The target is an SDR family NAD(P)-dependent oxidoreductase from Lactobacillales.

Its sequence: MVKIGVVTGGTRGIGKRIVEQQLRHGNTIITTYGHNTKNAEEVTQDLRKYKGNFELRKVSVNDEKSQHELANFIRQKYGRIDFLVNNAGISISDFSLHLPLEEWERVLNINLTGTFMTVKFLVPLMLKSSNASIVNISSQVGLTGNHGQIAYSASKAGVNGITKSLAQELSRKNIRVNSVAPGFIETNMLGEMSDEELERKRSNVLLERFGKPEEIANVVDFLISERSSYVNSSIINVDGGRRF

The starting nanobody, numbered sequentially along the chain: QVQLVESGGGSVQAGGSLRLSCAASGTTYSLQAMGWFRQAPGKEREGVAALFTKSGKTYYADSVKGRFTVSLDNAKNTVYLQMNSLKPEDTALYYCAAVDSSDPPALDKEYYDYWGQGTQVTVSA

Structure prediction before any mutation:
Amino acid sequence: MVKIGVVTGGTRGIGKRIVEQQLRHGNTIITTYGHNTKNAEEVTQDLRKYKGNFELRKVSVNDEKSQHELANFIRQKYGRIDFLVNNAGISISDFSLHLPLEEWERVLNINLTGTFMTVKFLVPLMLKSSNASIVNISSQVGLTGNHGQIAYSASKAGVNGITKSLAQELSRKNIRVNSVAPGFIETNMLGEMSDEELERKRSNVLLERFGKPEEIANVVDFLISERSSYVNSSIINVDGGRRF
Amino acid sequence: QVQLVESGGGSVQAGGSLRLSCAASGTTYSLQAMGWFRQAPGKEREGVAALFTKSGKTYYADSVKGRFTVSLDNAKNTVYLQMNSLKPEDTALYYCAAVDSSDPPALDKEYYDYWGQGTQVTVSA
């Protein structure tokens, strides 16, 4: 049966791999991007090769008008949502004592408020599904913290709180709510690190490597499917085992 | 929001030099990296050079190492690409790009949020 899913921030990295996998399954995907219109055009061409149908829309996840327009579009064209992956987010690295309040607020507004807003506007469409799933992409650092990522860590800890609260509220509505907490993934959040920092980070993973975006997408696919029917209100580390 | 305006493109003979400029305006404090990408006819956009705005660390594609230098003038919010020893294979539309959403893989176009309109560089044999 064809599922209708929303993946926020699906034009790069983990989000793109999630979208690609669901399109290969023949599902319909609505995905979003923030500012990178040039990449959005190229991604649109790349995604046409897959079996499933897709919509690519510019959405500011922390903006009420953008969310209202997205919800109206989906309601009119598709009528329901069977799964929601909250993946859109930003990360700002800075020493905590130097982080301007405006940057702290920007991270929280996009990562945390944006997740709340997406849920607020799209869950009514998920109530029309017979079996729906919400997957929030949090982070290992939302559980452990990380040097230089105070706003990001706080926002991702907050996303896990959203997961727990929503799971309780939506349990009688046949909507499961879970988080995936990725560790260090090859293609994002690794930008400026030195070779020494990269090796130190790699050595702190029991599998002694960084994860691939596809490995996160596989866990998301599991959480979308009926195979995870008894998985609810969970925060699932996908981090290769953090060595402490 | 950030707007990027490129300048400095043109035509030059092989072995020559050009300097591209990219002026950034808007909320430039939030920028994590700025970089230069290029697209030759019939090819995909590829990363050329990038600079992380806080550390000043730079990255270059192998094909331009030793010939091109990226630099930033913080006072003017302007990134430069000094291109020396130009070759016909450097002929392309050159784009300036910037990111405020993450520390990107330096030369990965998917992670850059803002893009300029491009400036043409043509290198004749």

Every structure and binding outcome here is a computer prediction, judged by a model's score rather than measured.

We begin with leucine in place of Gln32, a CDR1 residue that only grazes the target's Ile92 and Ser93. The mutation is expected to enhance affinity, and this design becomes the current lead. Leucine just brushes Ile92. It may suit that hydrophobic neighbour better than an amide does, but such faint contact explains little.

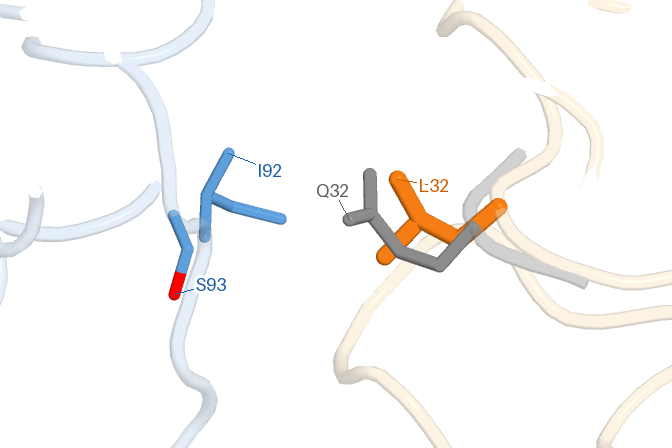
Leucine in place of Gln32, with the old side chain gray, the new one orange and target Ile92 and Ser93 blue. Each close-up shows one of several predicted models, with close polar atoms joined by dashes; the description keeps to bonds found in a majority of the models.

Keeping Leu32, we try arginine in place of Pro105 in CDR3, where proline lightly touches the target's Thr187, Leu190 and Gly191. By the score, this design is inferior. Arginine finds no firm partner, and the binder's Ser55 and Ser102 lose hydrogen bonds, perhaps because the loop shifts without its rigid proline.

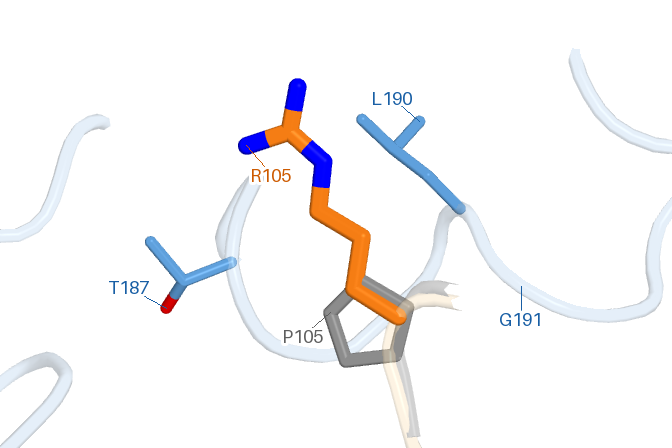
Arginine in place of Pro105, near target Thr187, Leu190 and Gly191.

Next come valine in place of Thr28, glutamine in place of Ser101, methionine in place of Ser102 and glutamate in place of Tyr111. Thr28 skims the target's Glu102, both serines hydrogen-bond to its Ser91 backbone, and Tyr111 rests against its Arg12. The combination is expected to reduce affinity sharply. No reliable pose emerges, so crowding near Ser91 is only a guess.

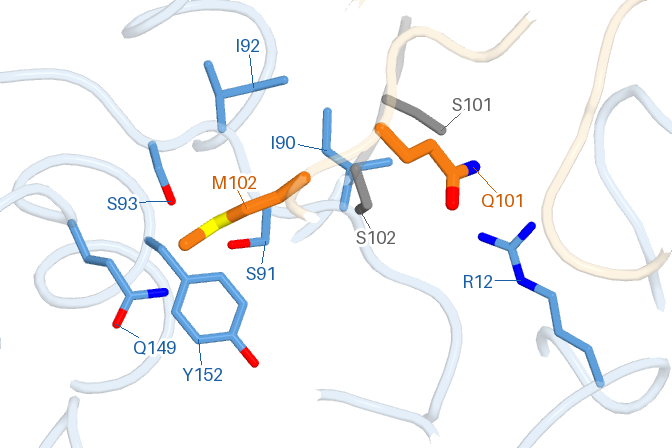
Glutamine and methionine in place of Ser101 and Ser102, laid onto the earlier pose near target Ile90 through Ser93.

Now consider tyrosine in place of Glu110. This CDR3 glutamate forms a salt bridge with the target's Lys16 and lies against Arg12 and Asn39. The design is about level by the score, so the current lead stays. Tyrosine reaches the target's Val43 and hydrogen-bonds to Asp46, plausibly an even trade for the salt bridge.

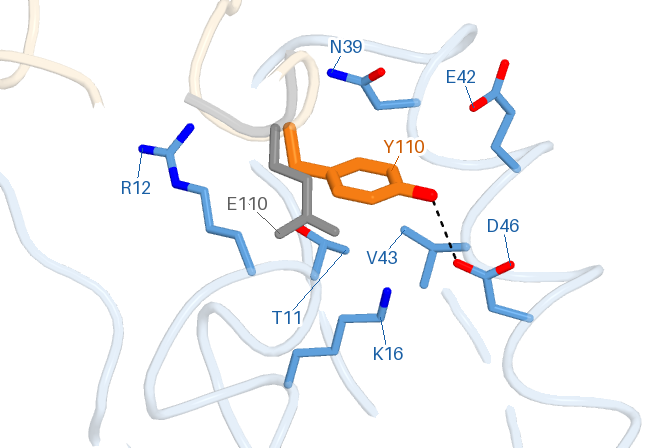
Tyrosine in place of Glu110, near target Lys16, Asn39, Val43 and Asp46.

Over in CDR2, we put arginine in place of Ser55, which hydrogen-bonds to the target's Glu192. Predicted affinity is essentially unchanged, and serine stays. Arginine keeps contact with Glu192 and adds a salt bridge to Glu197, a gain that may be offset by the cost of immobilizing a long side chain.

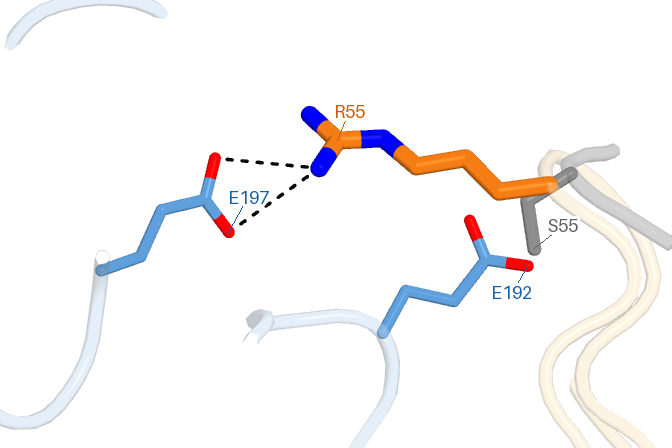
Arginine in place of Ser55, beside target Glu192 and Glu197.

The next design has threonine in place of both Tyr59 and Tyr114, glutamine in place of Ser101 and histidine in place of Asp113. On the target, Tyr59 meets Glu192, Tyr114 meets His35, Ser101 meets Ile90 and Ser91, and Asp113 pairs with Arg12. It is far inferior by the score, and the model cannot place it confidently. Losing aromatic packing and a salt bridge could contribute, but we cannot separate the causes.

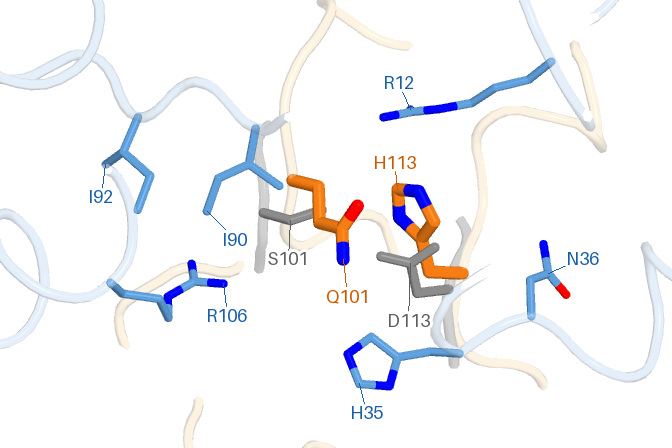
Glutamine in place of Ser101 and histidine in place of Asp113, near target Arg12, His35 and Ile90.

Within CDR3, take isoleucine in place of both Val99 and Pro104, glycine in place of Asp103 and arginine in place of Pro105. Val99 has no steady partner, the prolines skim the target loop around Gly191, and Asp103 sits near that loop's like-charged Glu192. These mutations are expected to reduce affinity greatly. The pose is uncertain, though removing both prolines may cost CDR3 its shape.

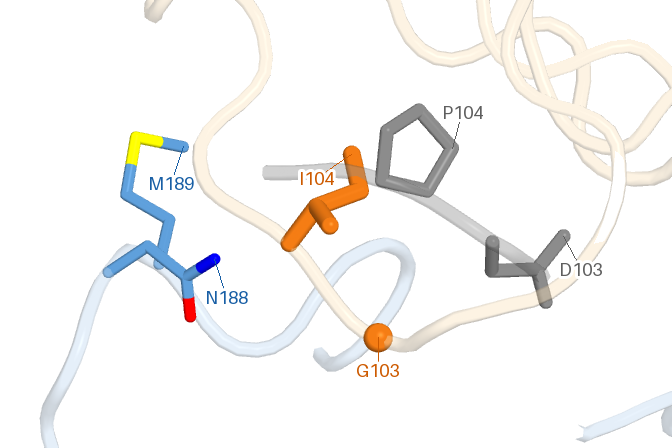
Isoleucine in place of Pro104 and glycine in place of Asp103, near target Asn188 and Met189.

Another CDR3 design puts aspartate in place of Ser102, glycine in place of Asp103, arginine in place of Pro105 and tyrosine in place of Glu110. On the target, the old residues respectively bond to Ser91, face Glu192, graze the Gly191 loop and pair with Lys16. This one is superior by the score, and all four mutations pass into the current lead.

Asp102 nestles against the target's Ser91, Ile92 and Ser93, hydrogen-bonding to both serines, whose hydroxyls suit a carboxylate. Gly103 removes a likely repulsion, Tyr110 again reaches the target's Val43 and Asp46, and Arg105 makes only light contact. Since neither Arg105 nor Tyr110 helps alone, positions 102 and 103 are plausible contributors, though neither is isolated.

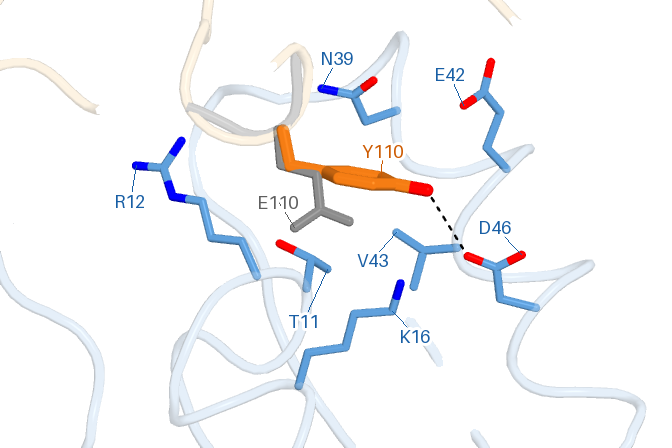
Tyrosine in place of Glu110, among target Arg12, Asn39, Val43 and Asp46.

What about glycine in place of Tyr112, a CDR3 residue only faintly touching the target's Arg12, Asn36 and Asn39? A large reduction in affinity is expected. Glycine makes a backbone hydrogen bond to Asn36, so its own contacts do not explain the drop. The binder's Arg45 and Lys109 lose their bonds to Asn39, suggesting that the ring supports the surrounding structure.

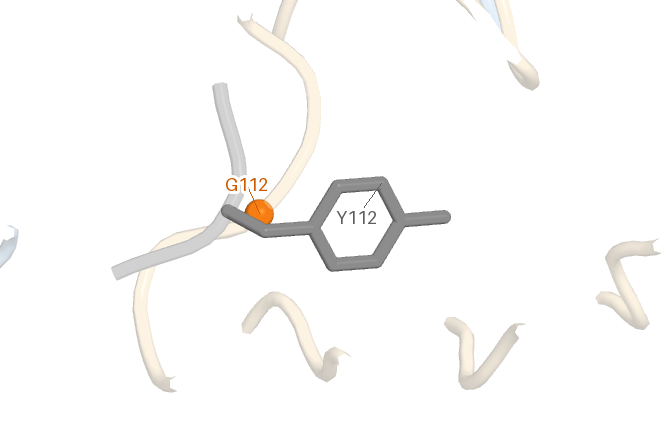
Glycine in place of Tyr112, with no target residue close enough to draw.

We turn to glutamate in place of Ala33, isoleucine in place of Val99, serine in place of Asp102 and glutamate in place of Tyr110. Ala33 and Val99 lack steady target contacts, while Asp102 holds the target's Ser91 to Ser93 and Tyr110 reaches its Val43 and Asp46. The score rates this design far inferior. Ser102 keeps bonds to the target's backbone but not its serine side chains, and Glu110 returns to the target's Lys16. The thinner network may matter, as may internal disturbance from Glu33 or Ile99, which still lack target partners.

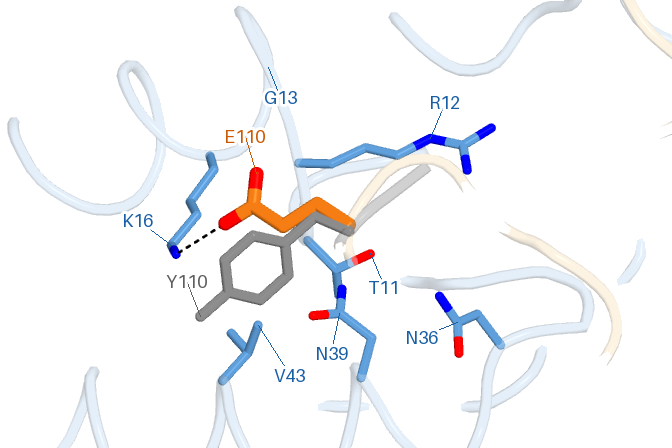
Glutamate in place of Tyr110, near target Arg12, Lys16 and Val43.

Then we have glycine in place of Phe52, alanine in place of Ser101, phenylalanine in place of Tyr110 and proline in place of Tyr114. In that order, the old residues cover the target's Gly191 and Glu192, touch Ile90, bond to Asp46 and lean on His35. Together, the mutations are expected to reduce affinity severely. Without a dependable pose, the lost rings, the missing hydroxyl and backbone strain from proline all remain suspects.

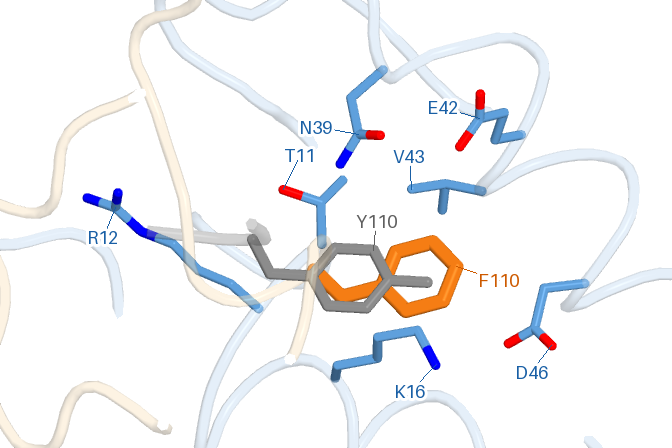
Phenylalanine in place of Tyr110, near target Asn39, Val43 and Asp46.

Another design carries glycine in place of both Asp102 and Asp113, arginine in place of Tyr110 and phenylalanine in place of Tyr114. The aspartates engage the target's serine pair and Arg12, and the tyrosines its Asp46 and His35. By the score, it is greatly inferior to the current lead. Its placement is unresolved, possibly because several polar anchors disappear at once.

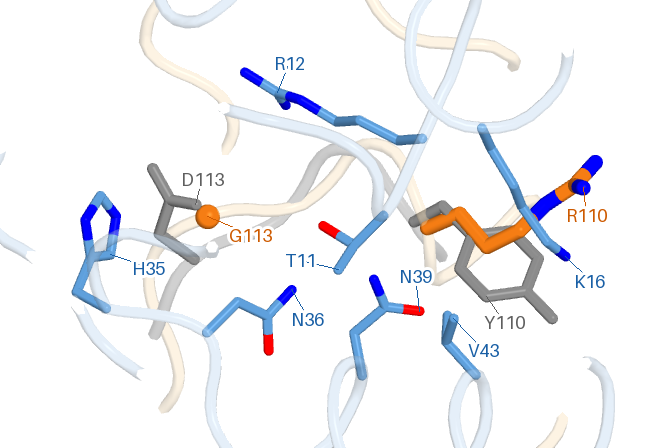
Arginine in place of Tyr110 and glycine in place of Asp113, near target Arg12, Lys16 and His35.

Now take arginine in place of Ser55, glycine in place of Ala106, glutamate in place of Tyr111 and phenylalanine in place of Tyr112. Ser55 bonds to the target's Glu192 and the Tyr111 backbone to its Arg12, while Ala106 and Tyr112 make little or no contact. This set is expected to enhance affinity, and the design becomes the current lead.

Arg55 forms a salt bridge with the target's Glu197, and Glu111 forms one with its Arg12. The Phe112 backbone bonds to the target's Asn36 and Asn39, while Gly106 has no steady partner. Complementary charges may explain the gain, but Arg55 alone made no clear difference earlier, and no single mutation can take the credit.

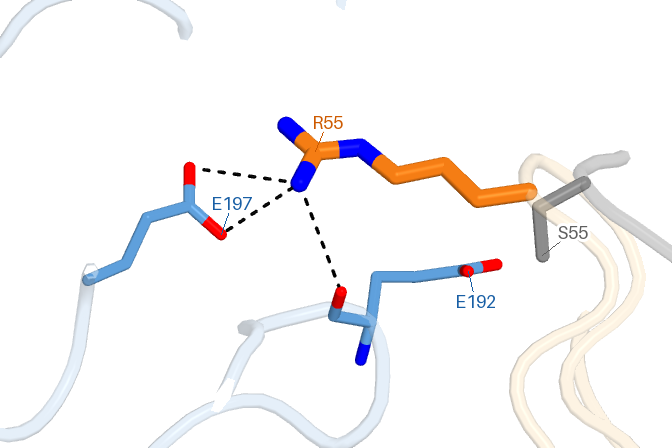
Arginine in place of Ser55, with target Glu192 and Glu197.

From there, we try serine in place of Arg105. In the current lead, this arginine lies against the target's Met189, Gly191 and Leu198, bonds to the Met193 backbone and pairs with Asp195. The design is inferior by the score. Serine merely grazes Met189 and Gly191, apparently too short to replace those contacts. Since arginine was unfavorable when first tried, its value probably depends on the surrounding loop.

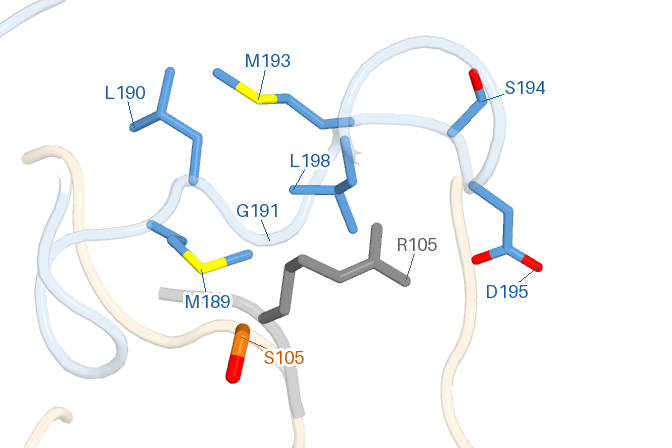
Serine in place of Arg105, near target Met189, Gly191, Asp195 and Leu198.

Consider also serine in place of Phe112, whose backbone bonds to the target's Asn36 and Asn39. This mutation is expected to reduce affinity substantially. Serine keeps only the Asn36 bond, and distant CDR2 loses contacts too. With glycine also faring poorly here, an aromatic ring likely helps hold the binder's shape.

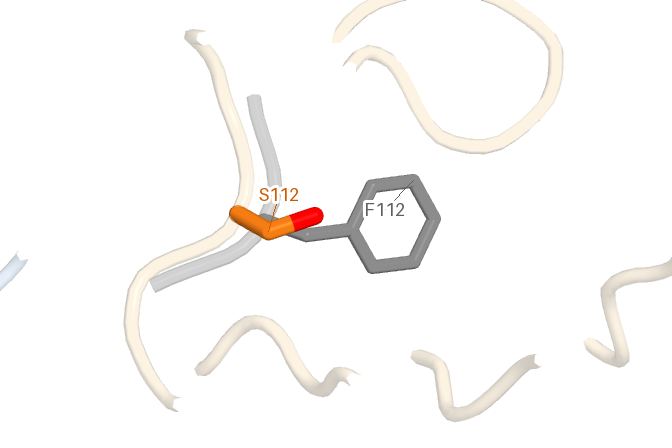
Serine in place of Phe112, with no target residue near enough to show.

The best design overall therefore carries Leu32, Arg55, Asp102, Gly103, Arg105, Gly106, Tyr110, Glu111 and Phe112. It is far superior to the start by the score, with a confidently predicted interface.

Its sequence: QVQLVESGGGSVQAGGSLRLSCAASGTTYSLLAMGWFRQAPGKEREGVAALFTKRGKTYYADSVKGRFTVSLDNAKNTVYLQMNSLKPEDTALYYCAAVDSDGPRGLDKYEFDYWGQGTQVTVSA

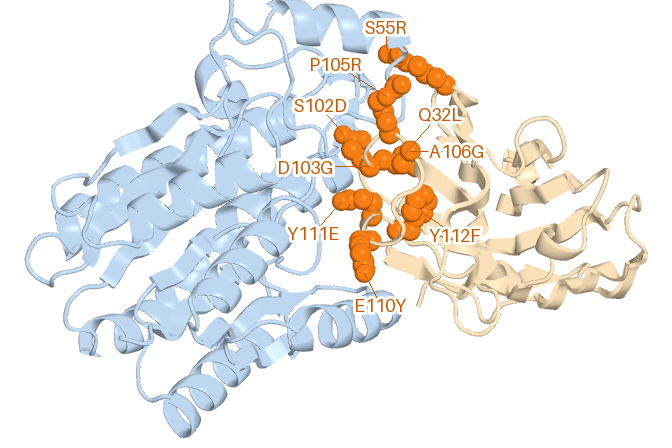
The final complex, with the target pale blue, the binder pale orange and the mutated side chains as orange spheres.

So what does this target want? The predictions favor an interface carried by CDR3, with aspartate at 102 against the target's Ser91 and Ser93, and glycine at 103 beside it. They favor acidic side chains at 100, 111 and 113 facing the target's Arg106 and Arg12, and tyrosine at 110 reaching its Val43 and Asp46. In this setting, arginines at 105 and 55 meet the target's Asp195 and Glu197, while framework Arg45 pairs with its Glu42.

Much of that pattern comes from combined mutations. The clearest individual preferences are leucine at 32, arginine over serine at 105 in the remodelled loop, and an aromatic ring at 112. The predictions argue against shrinking that ring, however little target it touches, and against stripping several polar anchors or loop-shaping residues at once.